Side-chain replacements in a minibinder against a Kingella Knr4/Smi1-like protein

The starting design was an 80-residue minibinder with this sequence: MDELNFDVDNYSEALKISLEKALELVEFLRKKPSSEDIQDVMALRFKPKDSPGTLIVVGIKVIKFADGSFKVKIVPHILN

Its target was a Knr4/Smi1-like domain-containing protein from Kingella, or possibly one domain of it: MTILQKLINAMLQRIKAVPVPQQELDDFLAQNQIQLSPEHYRFLLDYGNSPFLTNEMACLNFDYFKGYYYELEYEFLEGLILPPNSGYLGTDFLSEAICLNYEDHKVYCYDAGETFGAYYGGLSELLFYYLFRETYRTECFDIVKYRIPISDIEQFKQEYLDYEIKDIFIYNHFFFKDGRLITCGNRFDGYDIYAGGVLDQLA

Computed backbone of the complex, before any changes:
Amino acid sequence: MTILQKLINAMLQRIKAVPVPQQELDDFLAQNQIQLSPEHYRFLLDYGNSPFLTNEMACLNFDYFKGYYYELEYEFLEGLILPPNSGYLGTDFLSEAICLNYEDHKVYCYDAGETFGAYYGGLSELLFYYLFRETYRTECFDIVKYRIPISDIEQFKQEYLDYEIKDIFIYNHFFFKDGRLITCGNRFDGYDIYAGGVLDQLA
Amino acid sequence: MDELNFDVDNYSEALKISLEKALELVEFLRKKPSSEDIQDVMALRFKPKDSPGTLIVVGIKVIKFADGSFKVKIVPHILN
């Protein structure tokens, strides 16, 4: 089991995942002639009604998935055409379409039909990121320290780079070292550290 | 990604700060040597004093293309 999967499982001990009932999902897909990749179908089935999939950063739940197809039916939304071999996941805080590419399994962000790269490495990385954000509202850790300055970026990278969990989210780095989860932005000017609680089982 | 919180007098002050932060992000990316497209974002949260109970969330995205040109996107959302 990868460290990514272990972290997901640990956070799910405290954060409620809510499935979509299979008949409800199957009925919607059939009624609208939608074909999903197996991993996209599984994601909606297992997590699609979870509260953590909707926050001020993004709306990625089954209701938003369905809303895309209702709006296409009425043709009110120009530029919301899905790329080929892709599935709609939802909308982010920049009003961009978040889509799963069924060929390379990566999650992309589209603005007016254009993308500038993958946002998440895949559905597992996306799942981790939104669970992690939910820990802001659900006590999962005993110790949380925010915005610790990084005075020497090269020293920080020497200490943590080998422990990076790659490809979580294009705008944040995540590291897991000595039972502690660490994150920082792309500027490497400060970091957050998370310890204890659900992480104790991973030490 | 930087996530910053501000108490402001009004929406106009929130916009001024958002523009200032967008320029900071542009300058940060301008200084980065790159042969490929690079990008970054900020999320700014404002509590305006003239509208208690309102939260203004501003997303800022900057893309520096390989040719050195820039795209800047600023998206405000008002939550009550």

All structures and binding effects described here were computed, not measured.

The binder laid its beta sheet against the target. Its M1, Q39 and V41 gathered around target Y171, its I63 and F65 met target F116, and its K61, K73 and V75 covered target L94. Salt bridges joined binder D2, E3 and R45 to target R187, R133 and E56, respectively, while binder lysines engaged target E96 and D111. Each variant was built on and compared with the template, the best design up to that point. All replacements were in the binder.

1. M1W/D40N/K61N/H77M made predicted binding far weaker. The variant could not be placed reliably, so its contacts were unknown. In the template, M1 had rested on target M57 and Y171, K61 had paired with target E96, and H77 had hydrogen-bonded to the backbone of target F93. Disturbing these together may have been too much.

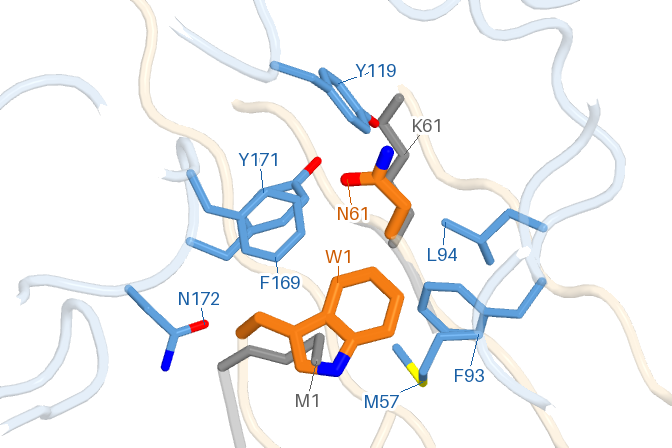
M1W and K61N overlaid on the template's pose near target M57, L94 and Y171, with old side chains gray, new ones orange and target residues blue. Dashes in these pictures mark polar contacts in a single prediction; the text goes by what most predictions agree on, which may be fewer bonds.

2. A43L gave stronger predicted binding. The alanine, on strand 2, had only grazed target M57 and F93, whereas leucine packed against F93. The longer nonpolar side chain probably filled a gap beside the aromatic ring. This variant became the template.

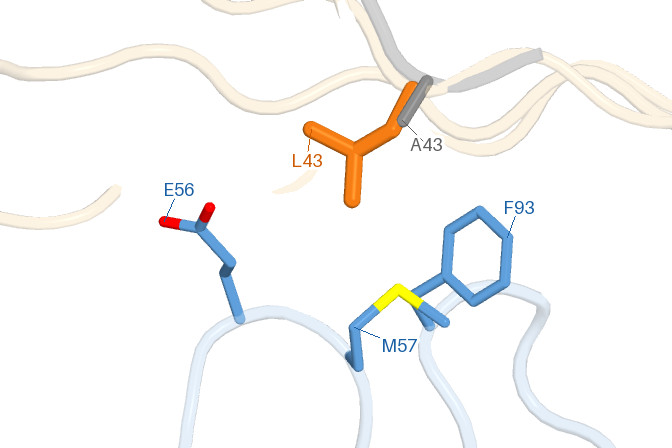
A43L beside target E56, M57 and F93.

3. With F28Q/L43N/I63V/K73N, predicted binding was much weaker, and no dependable pose emerged. The replacements removed the leucine lying on target F93 and the strand 4 lysine that bridged target E96 and D111. Short, neutral asparagine seemed a poor substitute for either, although the changes facing target R187 and F116 could also have contributed.

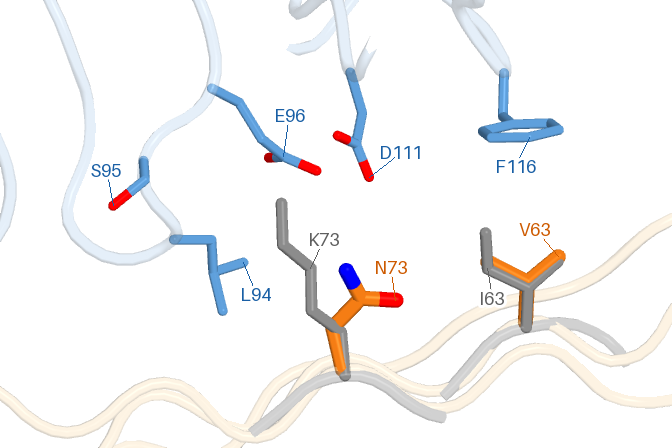
K73N and I63V overlaid on the template's pose near target L94, E96, D111 and F116.

4. Predicted binding was also far weaker for M1L/E3D/L25Q/H77N. Binder L1 kept the methionine's contacts and added target F169, D3 still paired with target R133, and N77 still bonded to the backbone of target F93. On helix 1, Q25 gained a hydrogen bond to target R187. These contacts did not explain the loss.

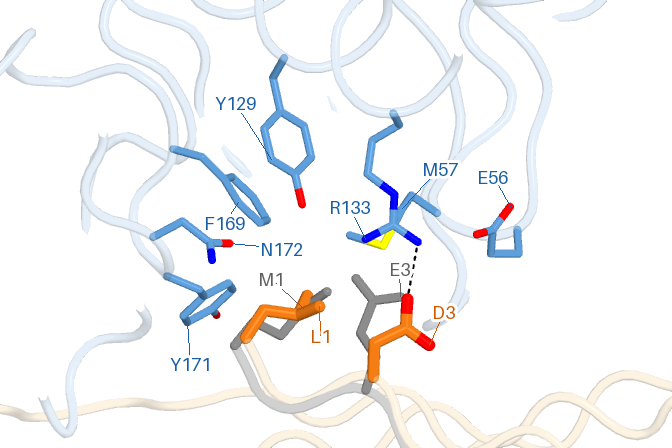
M1L and E3D with target M57, R133, F169 and Y171.

5. M1R/L25I/V41E/I63M weakened predicted binding sharply. On strand 2, valine had touched target F93 and Y171; glutamate gave up F93 and hydrogen-bonded to target Y119. Binder R1 retained the terminal packing but brought positive charge near target R133. Repulsion there, or the cost of burying a carboxylate among aromatic rings, may have outweighed a new salt bridge from binder D40 to target R187.

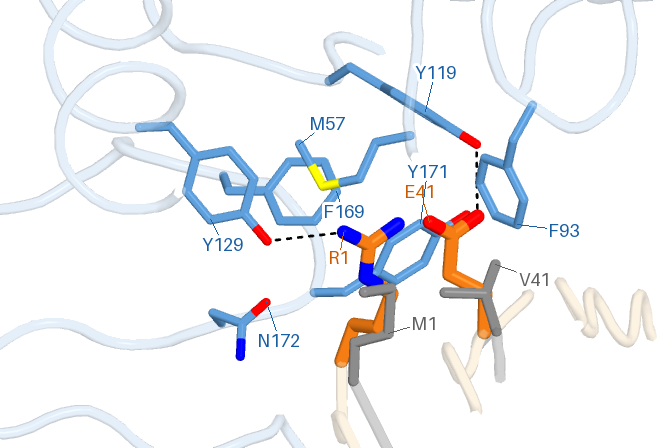
M1R and V41E among target M57, F93, Y119 and Y171.

6. For E3K/D40N/L43H/G59L, predicted binding was much weaker, with the binder's placement uncertain. E3K reversed the charge that had paired with target R133, and L43H made the partner of target F93 more polar. G59L added bulk on strand 3, where glycine had lain close to target F93 and L94. Any of these could have been responsible.

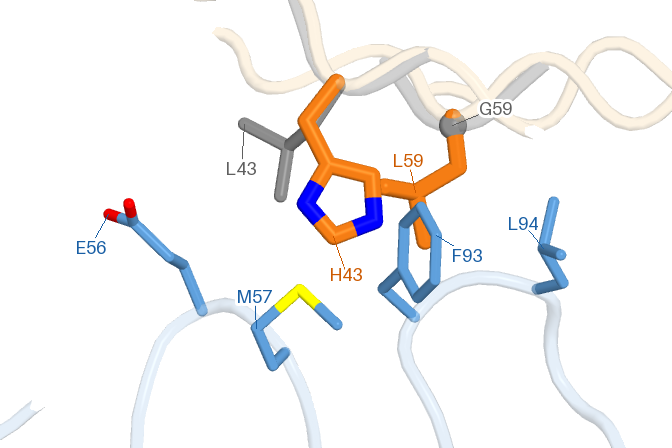
L43H and G59L overlaid on the template's pose by target E56, M57, F93 and L94.

7. D2S/G59R/K61A/F65V led to far weaker predicted binding and no trustworthy pose. The binder lost the charges that had paired D2 with target R187 and K61 with target E96, along with the F65 ring that had met target F116. Arginine at position 59 may also have crowded the interface.

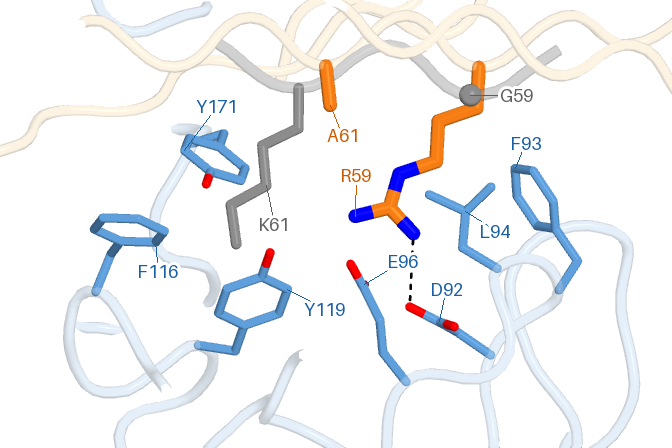
G59R and K61A with target F93, L94, E96 and Y119.

8. S12E/K16R/V41A/K71R strengthened predicted binding. On strand 4, K71 had paired with target D111; arginine instead paired with target E114 and lay against target F116, a contact suited to its flat guanidinium group. Binder A41 kept target Y171 but no longer reached target F93. Positions 12 and 16, on helix 1, had no lasting target contact before or after. R71 was a plausible source of the gain, though it was not tested alone. All four replacements were carried into the new template.

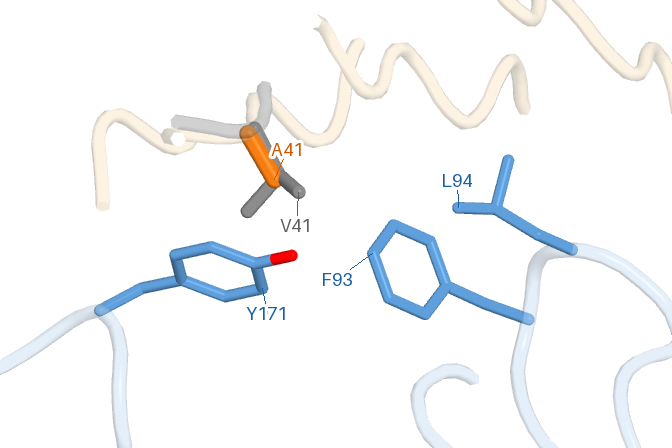
V41A beside target F93, L94 and Y171.

9. Predicted binding was weaker with S18A/F28H/G59S/F65Y. Binder H28 and Y65 stayed on target R187 and F116, respectively, and position 18 remained off the interface. S59 now pressed on target L94, while binder L43 shifted from target F93 to E56. Even a small side chain at 59 may have altered how the sheet sat, but its effect was not isolated.

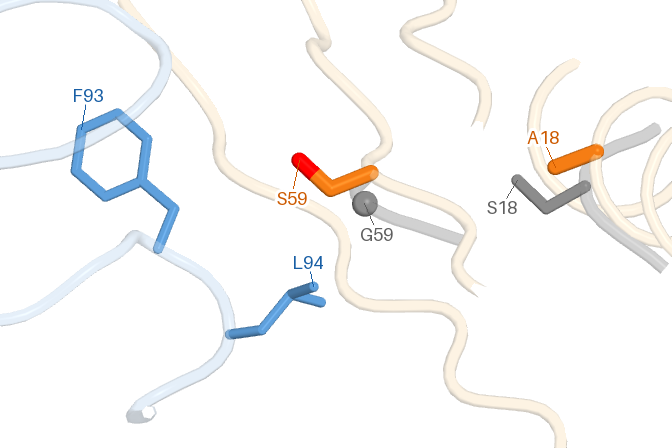
G59S and S18A, shown with target F93 and L94.

10. N5D/S35D/S51K/K61R left predicted binding about the same, and the template was kept. Only position 61, on strand 3, made steady contact with the target. Arginine preserved the lysine's links to target L94, E96 and Y119 and also reached F116 and Y171, while binder K73 lost its packing on target L94. The added contacts brought no net benefit.

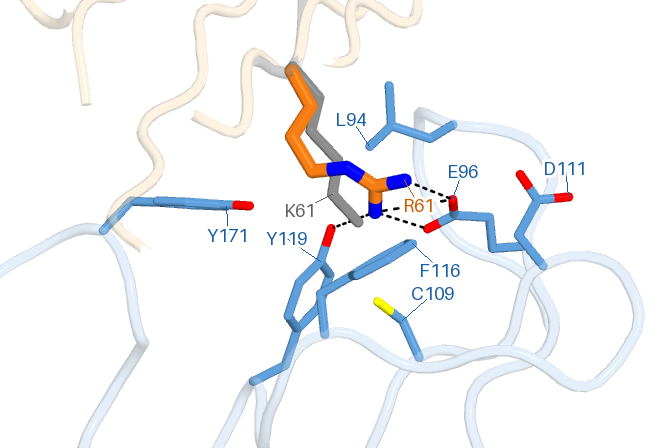
K61R among target L94, E96, F116, Y119 and Y171.

11. I63F made little difference to predicted binding and was not retained. Both side chains rested on target F116 from strand 3. Elsewhere, target F93 exchanged binder L43 for M1 and A41, binder K61 gained a salt bridge to target D92, and binder K73 lost its hydrogen bond to target L94. Position 63 appeared to accept either hydrophobic shape.

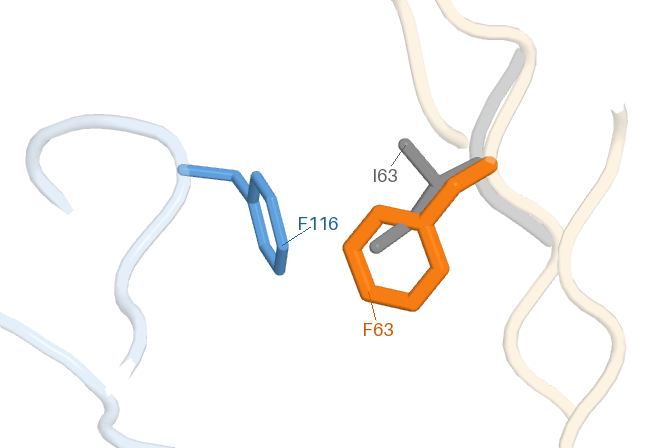
I63F beside target F116.

12. With F28W/Q39M/L55H/K61W, predicted binding was essentially unchanged, so the template stood. W28 stayed on target R187, and M39 packed against target F116 and Y171 without the glutamine's hydrogen bonds. W61 gave up target E96 and Y119 but covered L94 and F116 and hydrogen-bonded to Y171. Added nonpolar contact may have offset the lost polar interactions.

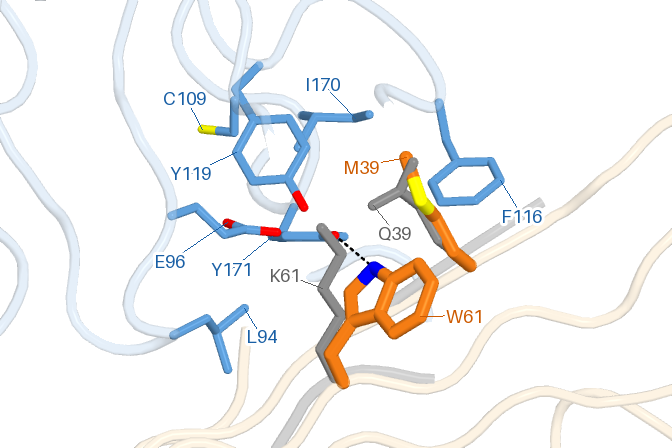
Q39M and K61W with target L94, E96, F116 and Y171.

13. Q39W produced weaker predicted binding. On strand 2, glutamine had hydrogen-bonded to target Y171 and the backbone of target F116. Tryptophan lay against both residues and target I170 without those bonds, and binder K73 stopped packing on target L94. Since methionine had been tolerated in the previous variant, the bulky ring seemed a likelier cause than the missing bonds alone.

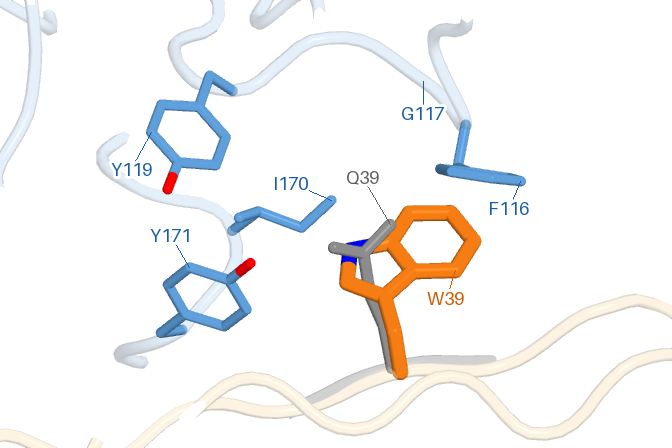
Q39W near target F116, I170 and Y171.

14. Q39E/A41V/L43Y/R45H gave much weaker predicted binding. All four lay on strand 2. Histidine barely reached target E56, with which R45 had formed a salt bridge. E39 lost the bond to the backbone of target F116, presumably because a carboxylate cannot donate a hydrogen bond, and Y43 spread across target M57 and F93. The lost salt bridge and the new charge beside target I170 and Y171 were both plausible causes.

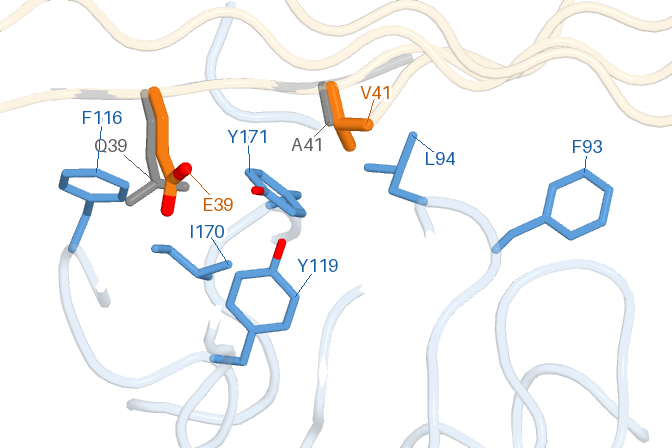
Q39E and A41V with target F93, F116, I170 and Y171.

15. Predicted binding became far weaker with K32Q/D40W/G59I/K61A. W40 gained packing on target N186 and R187, and I59 on target L94. However, A61 lost the lysine's bonds to target E96 and Y119, binder L43 left target F93, and binder Q39 lost its hydrogen bond to target Y171. Bulk at 59 and a gap at 61 may have unsettled the sheet's fit.

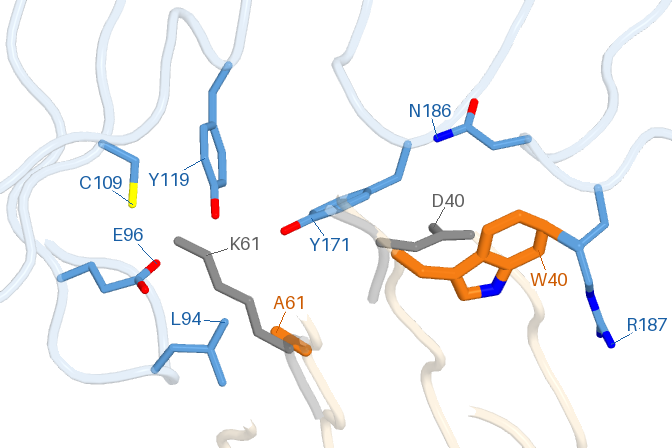
K61A and D40W with target E96, Y119, N186 and R187.

16. V57I had no appreciable effect on predicted binding and was not adopted. On strand 3, valine had just brushed target E56, and isoleucine packed against it. Binder E3 also came near that like-charged residue. Extra nonpolar contact with an acidic side chain probably offered little.

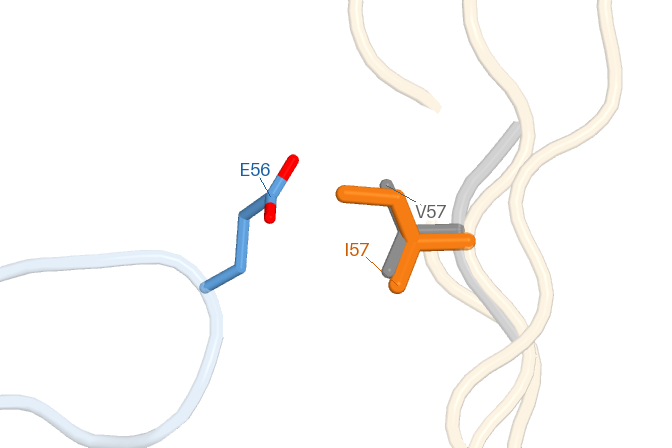
V57I beside target E56.

17. D2E/E3D/L4F/R71G resulted in far weaker predicted binding. The acids at 2 and 3 kept their salt bridges to target R187 and R133, but position 3 lost its backbone hydrogen bond to target R147. G71 had none of the arginine's contacts with target E114 and F116, and binder Q39 also lost its bond to F116. Removing the arginine was a likely contributor, though E3D had appeared in another much weaker prediction, variant 4.

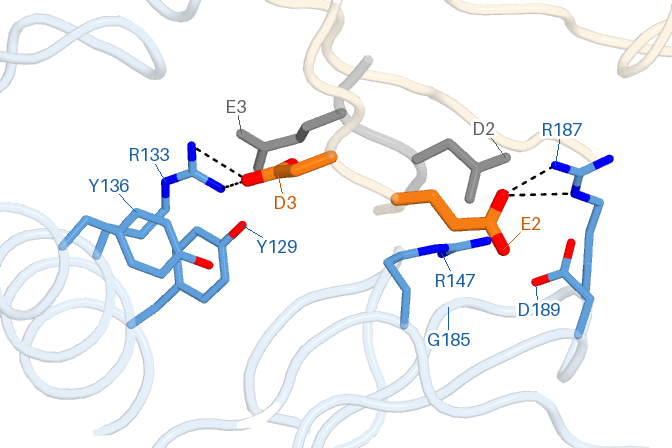
D2E and E3D near target R133, R147, R187 and D189.

18. Predicted binding stayed about level with Q39V, and the template was kept. Valine packed against target F116 and Y171 in place of the glutamine's hydrogen bonds, while binder K61 lost its bond to target Y119. This suggested that a modest nonpolar side chain could stand in for glutamine here.

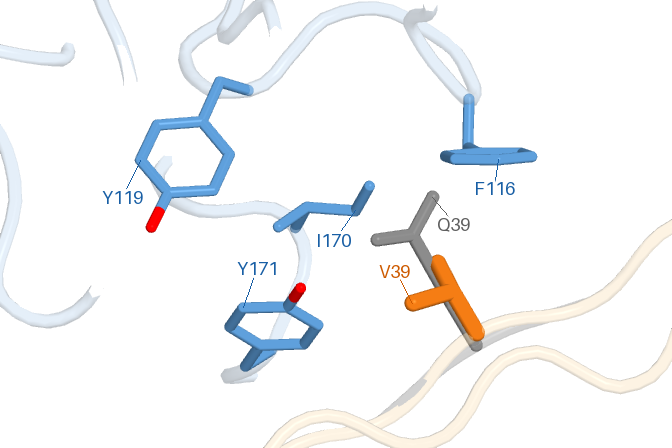
Q39V with target F116, Y119, I170 and Y171.

The best design was variant 8, which carried S12E/K16R/V41A/A43L/K71R relative to the start. Its predicted binding was far stronger than that of the starting design, and its interface was modelled with confidence.

Final sequence: MDELNFDVDNYEEALRISLEKALELVEFLRKKPSSEDIQDAMLLRFKPKDSPGTLIVVGIKVIKFADGSFRVKIVPHILN

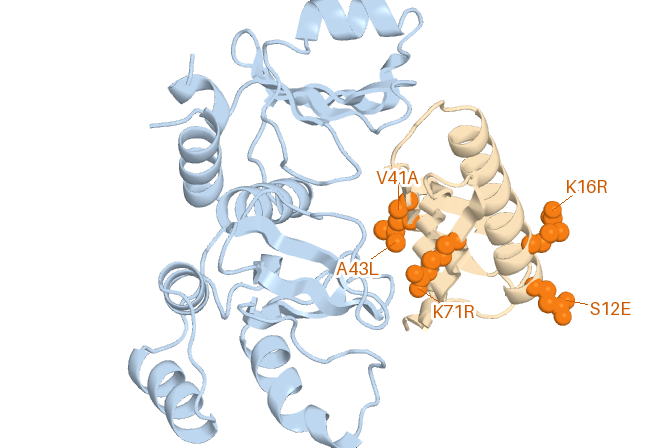
The final complex, with the target pale blue, the binder pale orange and side chains that differ from the start as orange spheres.

Overall, the predictions favored a sheet that covered target F93, L94, F116 and Y171, with complementary charges around it. Leucine at binder position 43, facing target F93, was the only replacement that helped when tested alone. The best design also had alanine at 41, hydrophobic residues at 63, 65 and 75, and arginine at 71 reaching target E114 and F116. It kept M1 against target M57 and Y171, acids at 2 and 3 for target R187 and R133, R45 for target E56, and K73 for target E96 and D111. Support for most of these came from modelled contacts and combined replacements.

Binder position 61 appeared to need a long or large side chain, with lysine, arginine and tryptophan all tolerated. Position 39 accepted glutamine, valine or, alongside other changes, methionine, but tryptophan weakened predicted binding. Less certainly, because the replacements came in groups, the predictions argued against replacing G59, shortening the side chains at 45, 61, 71 or 73, putting polar residues at 43, or placing acids at 39 or 41 against the target's aromatic surface.